Biochemist: The target is bacterial molybdopterin-guanine dinucleotide biosynthesis protein A: MFPRITKVRHIEKYRLELTFTNGEKAELDFRNRIVGRGGVFAPLEDVEFFKQVKVDHEIGTLVWPNEVDFCPDVLYGEATGKPLTVPEMATEGIE

The starting antibody Fv, numbered sequentially along each chain, is: VH: EVQLVQSGAEVKKPGSSVKVSCKASGGTFRDYPISWVRQAPGQGLEWMGGISPIYGMTNYAQKFQGRVTITADESTSTAYMELSSLRSEDTAVYYCARGKPGLYPVGPGIISWGQGTLVTVSS VL: NFMLTQPHSVSESPGKTVTISCTRSSGKIGPSFVYWYQQRPGSAPTTVIYRNDERPSGVPDRFSGSIDSSSNSASLTISGLKTEDEADYYCQSSDTSLKTWVFGGGTKLTVL

Modelled complex:
């Protein structure tokens, strides 16, 4: 199981610094996950709304005021460059 | 407004499989996890598992691990739950359910419920 | 794993107030949000409380949810009881470390 997010800090625009349970820190640019996506993610395109991100400490991931979240395993893998391979997700395979 | 419309009732023999569908409307299908909950006659609610459609990531209750398969088809906005090696105690109403938008396959809870699908397992 | 324990049944007269408890067996209640579902006979469940104390659109404000840390329980309170409130009520919380949902056993509310 990948580490979980414990802290978030807004750097600029769509960039966030994430701190994980294993003590790692990493920066991640959310532009490509948000801009042009539409739907429930459209409010996140407004940087003032995007900055209101918080950590949901139960799940260990990022959540916004409209309750939208991201998968913590995907975020850790993308933030650190590590492969997304976790045993508990494997019924059809792991991406 | 979100609507979840499930496939019709089924009667199955022990040892066979059933596949229940759940067509979702409202919102972007890939942005919402779908969960499956069942209720045996006269019994309470029991969570079976869920899926995040965008990643195809699933999580199953331990009781059903190895017998349940949950899938999603974004092109038709439809989730599926297949339960194999059916026994008489699998007779239940099966519900699909949708929570808040997000990409985590096990959300905190349910906002919208399907109408339910009765599956009867009898010899 | 934890369990959520509810009374098997409660009853009260129209116009009165009832409280249905949901006690968590291990770990703290509250940080793992509690949801409440109403199921009328022959019908699918509907959500009446989400995230401990919030009401979905269309749910009357006489339904309220609360957390009591001292008893490690959640409560559903229904004031101004009406006969249409007669239903089964389930609490639910998630266990994110095990990635599971846990339902309470359900409470049958009778309005006499």
């Amino acid at each position: 199981m990948f580490p979980r997010i414990t802290k978030v800090r807004h750097i600029e625009k769509y960039r966030l610094e994430l701190t994980f349970t294993n003590g790692e820190k990493a920066e991640l640019d959310f532009r490509n996950r948000i801009v042009g996506r539409g739907g429930v993610f459209a409010p996140l395109e407004d940087v003032e709304f995007f900055k209101q991100v918080k950590v949901d400490h139960e799940i260990g991931t990022l959540v916004w005021p409209n309750e939208v979240d991201f998968c913590p395993d995907v975020l850790y893998g993308e933030a650190t460059g590590k492969p997304l391979t976790v045993p508990e997700m494997a019924t059809e395979g792991i991406e | 407004e979100v609507q979840l419309v499930q496939s019709g009732a089924e009667v199955k023999k022990p040892g066979s499989s059933v596949k229940v569908s759940c067509k979702a409307s409202g919102g972007t299908f890939r942005d919402y996890p779908i969960s499956w909950v069942r209720q045996a006659p006269g019994q309470g609610l029991e969570w079976m598992g869920g899926i995040s459609p965008i990643y195809g990531m699933t999580n199953y209750a331990q009781k059903f691990q190895g017998r349940v398969t949950i899938t999603a088809d974004e092109s038709t906005s439809t989730a599926y739950m297949e339960l194999s090696s059916l026994r008489s105690e699998d007779t239940a109403v099966y519900y699909c359910a949708r929570g808040k938008p997000g990409l985590y396959p096990v959300g905190p809870g349910i906002i919208s419920w399907g109408q339910g699908t009765l599956v009867t397992v009898s010899s | 794993n934890f369990m959520l324990t509810q009374p098997h049944s409660v009853s009260e007269s129209p116009g009165k107030t009832v409280t249905i408890s949901c006690t968590r067996s291990s770990g703290k209640i509250g940080p793992s949000f509690v949801y409440w579902y109403q199921q009328r006979p022959g019908s699918a469940p509907t959500t009446v409380i989400y995230r401990n104390d919030e009401r979905p659109s269309g749910v009357p404000d006489r339904f309220s949810g609360s957390i009591d840390s001292s008893s490690n329980s959640a409560s559903l309170t229904i004031s101004g009881l009406k006969t249409e409130d007669e239903a089964d009520y389930y609490c639910q919380s998630s266990d994110t470390s095990l990635k599971t949902w846990v339902f309470g056993g359900g409470t049958k509310l009778t309005v006499l």

Structural biologist: All structures and binding effects here are computed predictions, untested by experiment.

Biochemist: Light-chain T96 in CDR-L3 touches target E58 and I59, hydrogen-bonding to the E58 backbone. Would you expect T96->N to help engagement?

Structural biologist: No, it should hinder it. No reliable pose emerges, so the cause is uncertain.

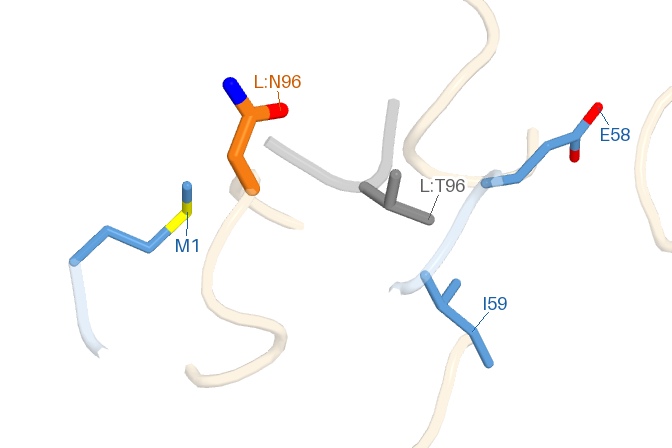
Light-chain T96->N near target M1, E58 and I59, with the old side chain gray, the new orange and the target blue. Only one of the repeated predictions is pictured each time, with dashes for its possible hydrogen bonds; the discussion ignores those that don't recur across predictions.

Biochemist: Heavy-chain D31 in CDR-H1 rests against target V40 and F41. How does D31->G affect the bound state?

Structural biologist: It is predicted to be destabilised. The pose is uncertain, but glycine presumably gives up that packing.

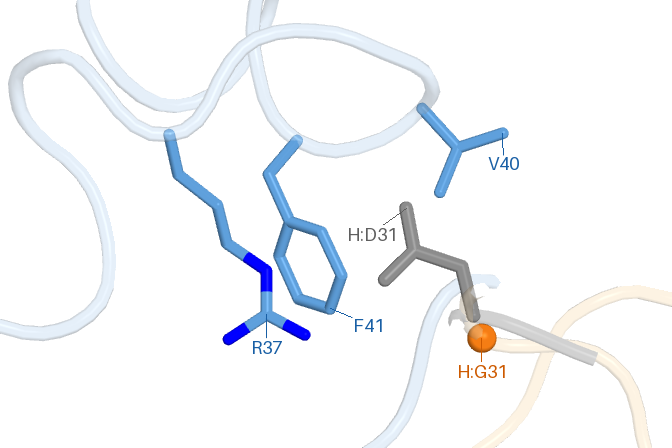
Heavy-chain D31->G, overlaid on the earlier pose, near target R37, V40 and F41.

Biochemist: Heavy-chain G107 in CDR-H3 makes no consistent contact. Does G107->R raise, lower or preserve binding?

Structural biologist: It raises predicted binding greatly and becomes the baseline. In a shifted pose, arginine meets target I59, hydrogen-bonds to the E67 backbone and takes over the D69 salt bridge from heavy-chain K100, which now pairs with target E67. A long cation probably suits this acidic loop.

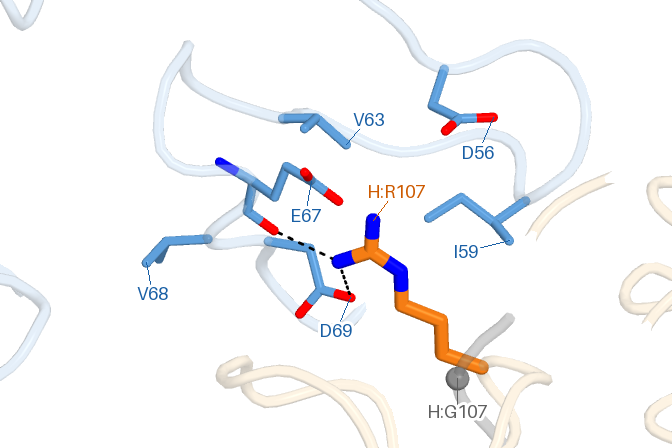
Heavy-chain G107->R near target I59, E67 and D69.

Biochemist: Light-chain F33 in CDR-L1 holds target E58 through packing and a backbone hydrogen bond. Is F33->D a gain-of-binding change?

Structural biologist: No, it loses binding in the model. Both contacts go, perhaps because the two acids repel.

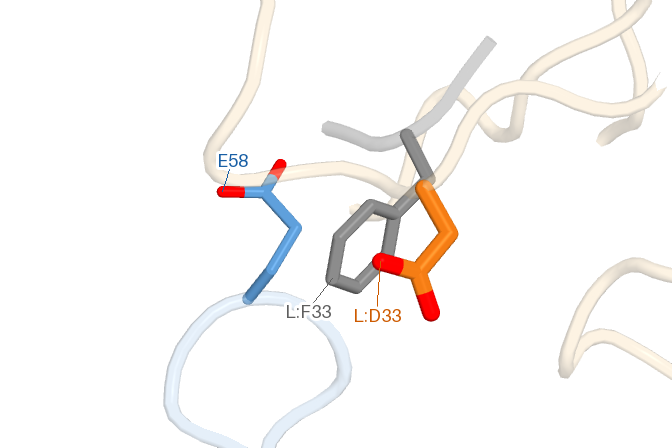
Light-chain F33->D near target E58.

Biochemist: Heavy-chain D31 now also hydrogen-bonds to the target's V40 backbone. Would the D31->E mutant bind weaker than the baseline, or stronger?

Structural biologist: Far weaker, by prediction. Packing against target V40 and F41 survives, but the pose shifts and the hydrogen bond disappears, suggesting glutamate is too long.

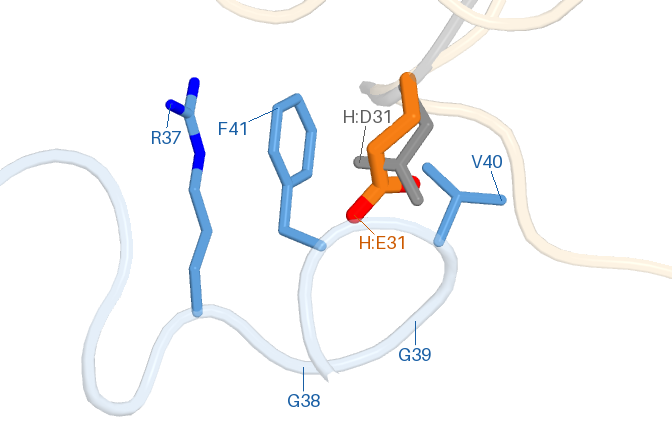
Heavy-chain D31->E near target V40 and F41.

Biochemist: Heavy-chain M57 in CDR-H2 touches target C71 and V74, while light-chain T96 contacts target R4, E58 and I59. Should M57->Y with T96->N help engagement?

Structural biologist: Yes, the pair should help, and both enter the baseline. The pose shifts, and tyrosine meets target C71 and V86 and hydrogen-bonds to D73. Asparagine only grazes target E58 and I59, while light-chain Y35 gains a hydrogen bond to that E58. Tyrosine plausibly drives the gain, given asparagine's earlier result, but is never tried alone.

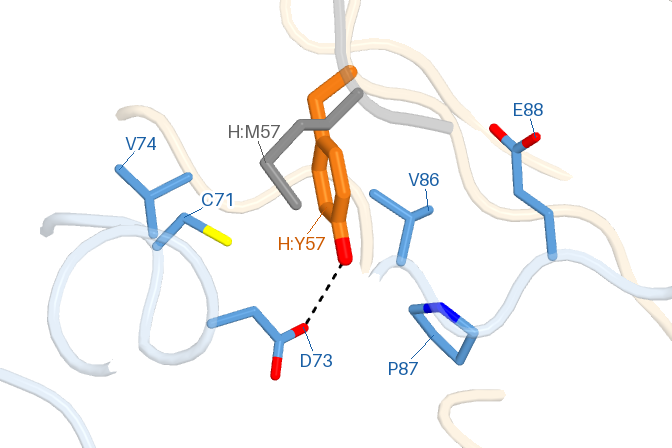
Heavy-chain M57->Y near target C71, D73, V74 and V86.

Biochemist: Heavy-chain T58 in CDR-H2 grazes target E88. Heavy-chain Y104 in CDR-H3 lies against target I59, C71 and P72. How do T58->K and Y104->E together affect the bound state?

Structural biologist: The modelled complex is strongly destabilised, and its pose shifts. Lysine brushes target E92, and glutamate loses target C71. Putting charge against a hydrophobic patch may be the cost, though the changes aren't separated.

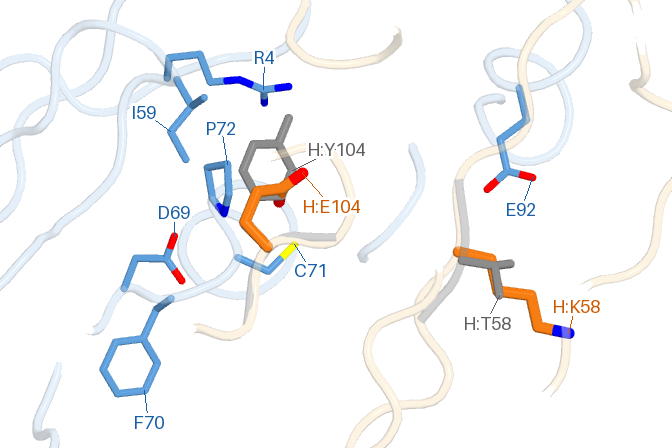
Heavy-chain Y104->E and T58->K with target I59, C71, P72 and E92.

Biochemist: Light-chain Y35 in CDR-L1 hydrogen-bonds to target E58. Light-chain K99 in CDR-L3 touches target F2 and salt-bridges D73. Does Y35->H with K99->Q raise, lower or preserve binding?

Structural biologist: It lowers predicted binding. Histidine makes no lasting contact, and glutamine meets target M1 instead. Contacts gained elsewhere in the shifted pose apparently cannot replace the lost polar bonds.

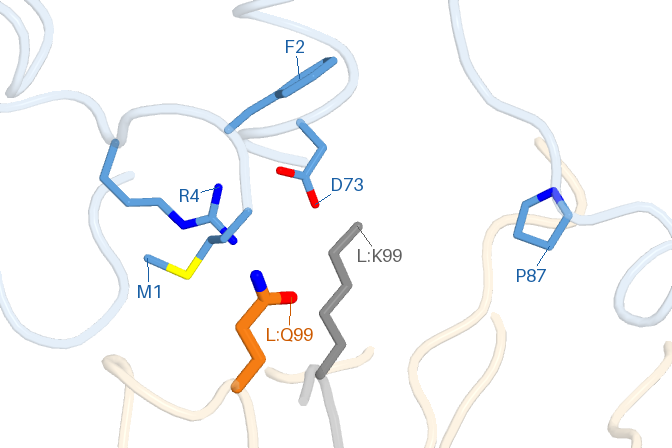
Light-chain K99->Q near target M1, F2 and D73.

Biochemist: Heavy-chain G102 in CDR-H3 skims target F41 and D69, and light-chain F33 holds target E58. Is G102->R with F33->E a gain-of-binding mutant?

Structural biologist: No, a large loss is expected. Without a dependable pose, crowding by arginine and repulsion of glutamate are only guesses.

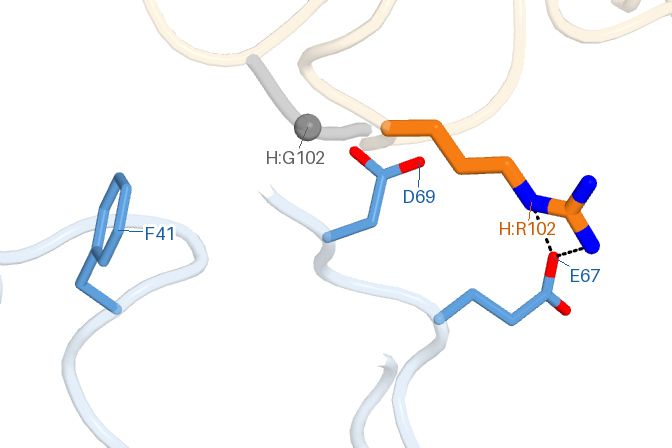
Heavy-chain G102->R near target F41, E67 and D69.

Biochemist: Would light-chain Y35->R, replacing the tyrosine bonded to target E58, bind weaker or stronger?

Structural biologist: Far weaker, the model suggests, with no trustworthy pose to explain it. A nearby acid evidently doesn't guarantee that arginine fits.

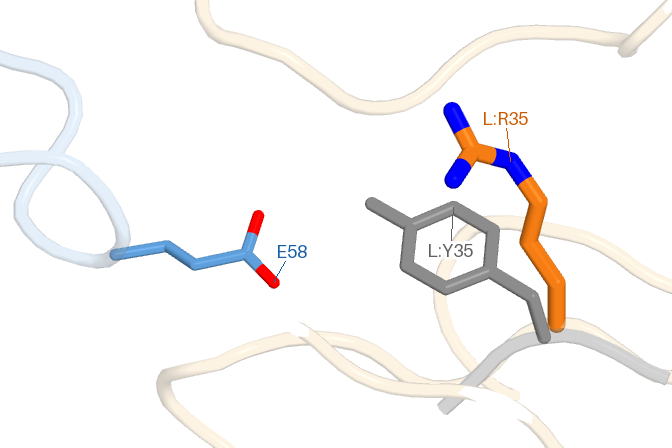
Light-chain Y35->R, overlaid on the earlier pose, near target E58.

Biochemist: Heavy-chain K100 in CDR-H3 salt-bridges target E67, and heavy-chain Y104 covers target I59, C71 and P72. Should K100->N with Y104->N help engagement?

Structural biologist: No, it should hinder it severely. Heavy-chain N100 hardly reaches target E67. Heavy-chain N104 keeps target C71 and a backbone hydrogen bond to D69, but loses I59 and P72. Both side chains may be too short.

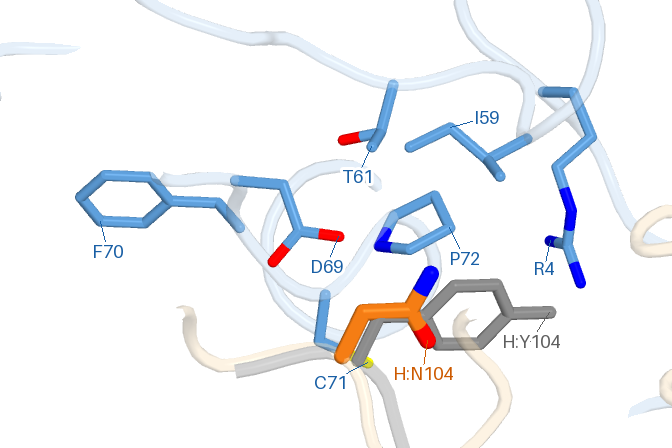
Heavy-chain Y104->N near target I59, D69, C71 and P72.

Biochemist: Heavy-chain N59 in CDR-H2 has no regular partner, while heavy-chain K100 pairs with target E67. How do N59->F and K100->N affect the bound state?

Structural biologist: It is predicted to be about unaltered, so neither is kept. Phenylalanine reaches target M89 and asparagine hydrogen-bonds to target E67. This hints that losing heavy-chain Y104 is the previous mutant's larger problem, although phenylalanine could be compensating here.

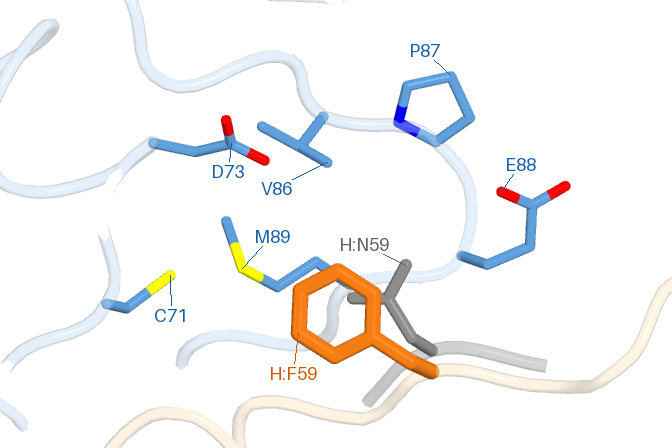
Heavy-chain N59->F near target E88 and M89.

Biochemist: Heavy-chain R107 engages target I59, E67 and D69. Does R107->I raise, lower or preserve binding?

Structural biologist: It lowers computed binding sharply. Isoleucine only brushes target D69. Heavy-chain K100 returns to that acid but gives up its salt bridge to target E67, so one cation seemingly cannot do the work of two.

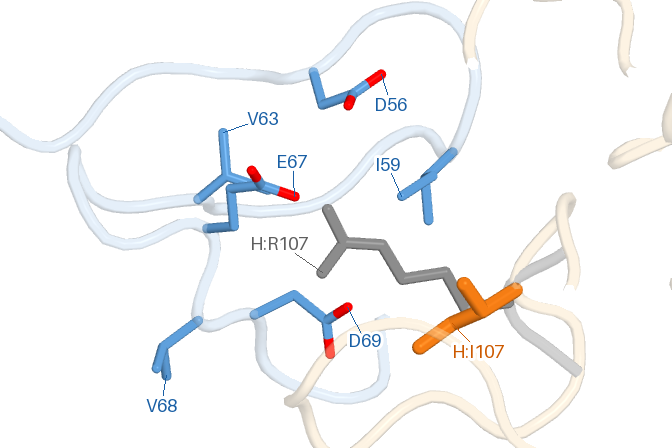
Heavy-chain R107->I near target I59, E67 and D69.

Biochemist: Heavy-chain Y55 in CDR-H2 leans on the target's helical V74. Is Y55->W a gain-of-binding change?

Structural biologist: No, a loss is predicted. The pose shifts and tryptophan finds no stable contact, possibly because it is too bulky.

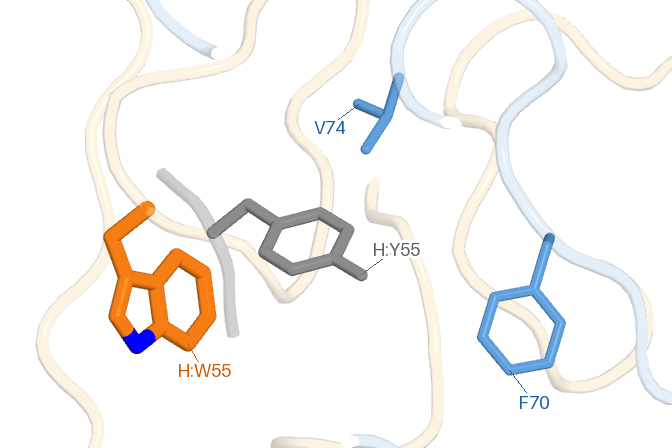
Heavy-chain Y55->W near target F70 and V74.

Biochemist: Heavy-chain Y32 in CDR-H1 only grazes target V40. Would Y32->N bind weaker or stronger?

Structural biologist: Weaker, by prediction. Asparagine makes no persistent contact, and heavy-chain P101 and R107 lose contacts with target V68 and E67 respectively. The ring may support CDR-H3.

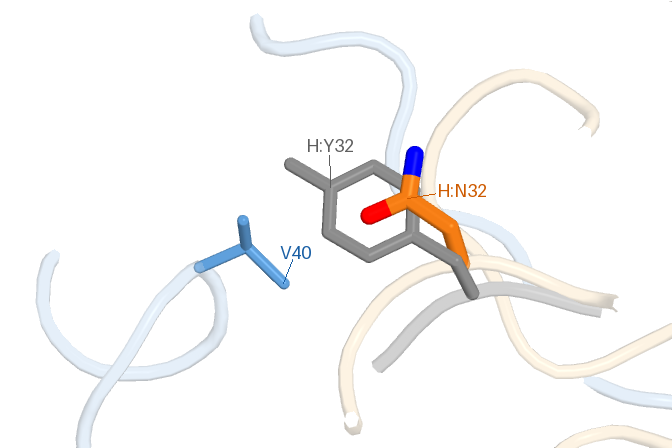
Heavy-chain Y32->N near target V40.

Biochemist: Heavy-chain R30 in CDR-H1 hydrogen-bonds to the target's R37 backbone. Would you expect R30->S to help engagement?

Structural biologist: No, modelled engagement seems unaffected, and the baseline stays. Serine scarcely reaches target R37, so that bond appears dispensable.

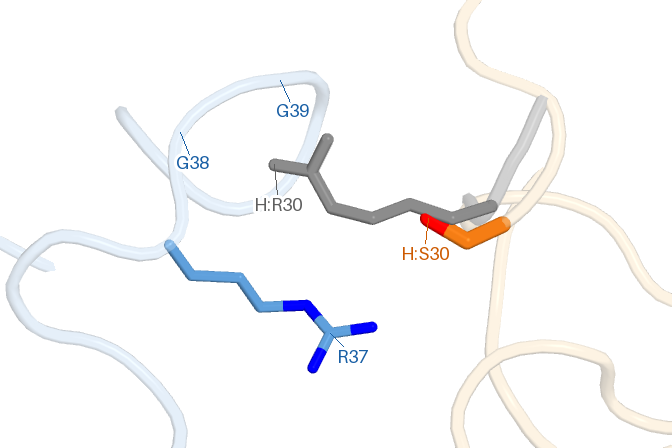
Heavy-chain R30->S near target R37, G38 and G39.

Biochemist: Light-chain S94 in CDR-L3 now just skims target E58. How does S94->L affect the bound state?

Structural biologist: It is predicted to be greatly stabilised, and leucine joins the baseline. It nestles against target E58 and I59, probably filling space that serine leaves empty.

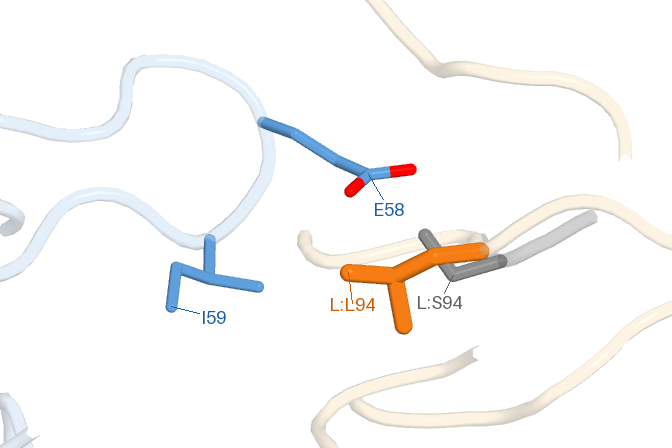
Light-chain S94->L near target E58 and I59.

Biochemist: Heavy-chain R107 still holds target I59, E67 and D69. Does R107->P raise, lower or preserve binding?

Structural biologist: It lowers expected binding greatly. Those contacts vanish and the pose shifts. Like glycine and isoleucine, proline lacks the charge and reach this site seems to need.

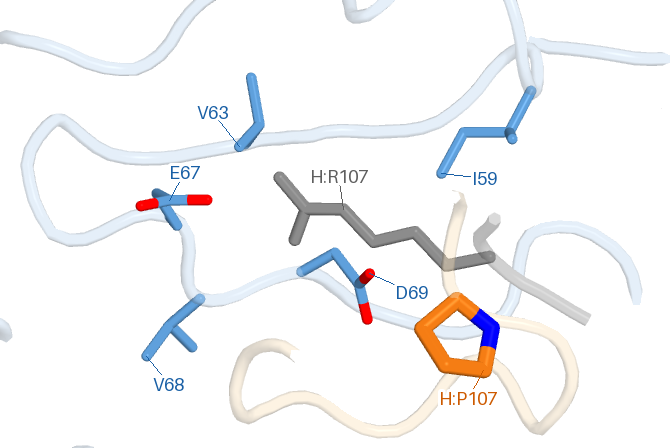
Heavy-chain R107->P near target I59, E67 and D69.

Biochemist: Which design comes out best?

Structural biologist: The one carrying heavy-chain M57->Y and G107->R with light-chain S94->L and T96->N, predicted to bind far better than the start: VH: EVQLVQSGAEVKKPGSSVKVSCKASGGTFRDYPISWVRQAPGQGLEWMGGISPIYGYTNYAQKFQGRVTITADESTSTAYMELSSLRSEDTAVYYCARGKPGLYPVRPGIISWGQGTLVTVSS VL: NFMLTQPHSVSESPGKTVTISCTRSSGKIGPSFVYWYQQRPGSAPTTVIYRNDERPSGVPDRFSGSIDSSSNSASLTISGLKTEDEADYYCQSLDNSLKTWVFGGGTKLTVL

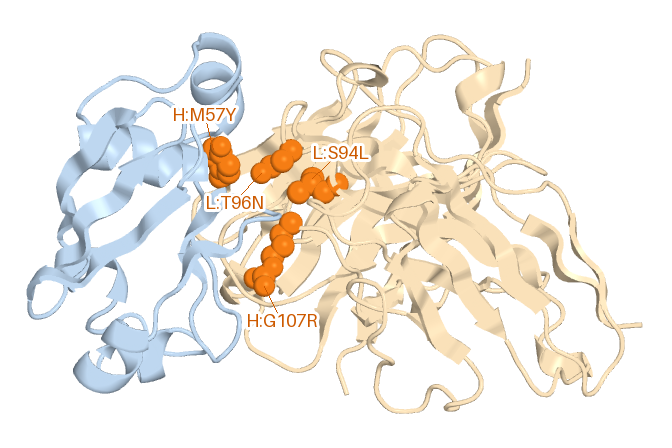
The final complex, with the target pale blue, the binder pale orange and side chains differing from the start as orange spheres.

Biochemist: What does this target want from a binder?

Structural biologist: The predictions favor cations facing target E67 and D69, especially arginine at heavy-chain 107, with heavy-chain K100 seemingly more replaceable. Around target E58 and I59, they favor leucine at light-chain 94 and the aromatic light-chain F33 and Y35. Heavy-chain Y55, Y57 and Y104 cover the target stretch from C71 to V74, and the short heavy-chain D31 suits the target's V40 backbone.

They argue against acids at light-chain 33 and probably heavy-chain 104, arginine at light-chain 35, and tryptophan at heavy-chain 55. They also disfavor lengthening or removing the side chain of heavy-chain D31, or trading the heavy-chain Y32 ring for asparagine, even though it hardly meets the target.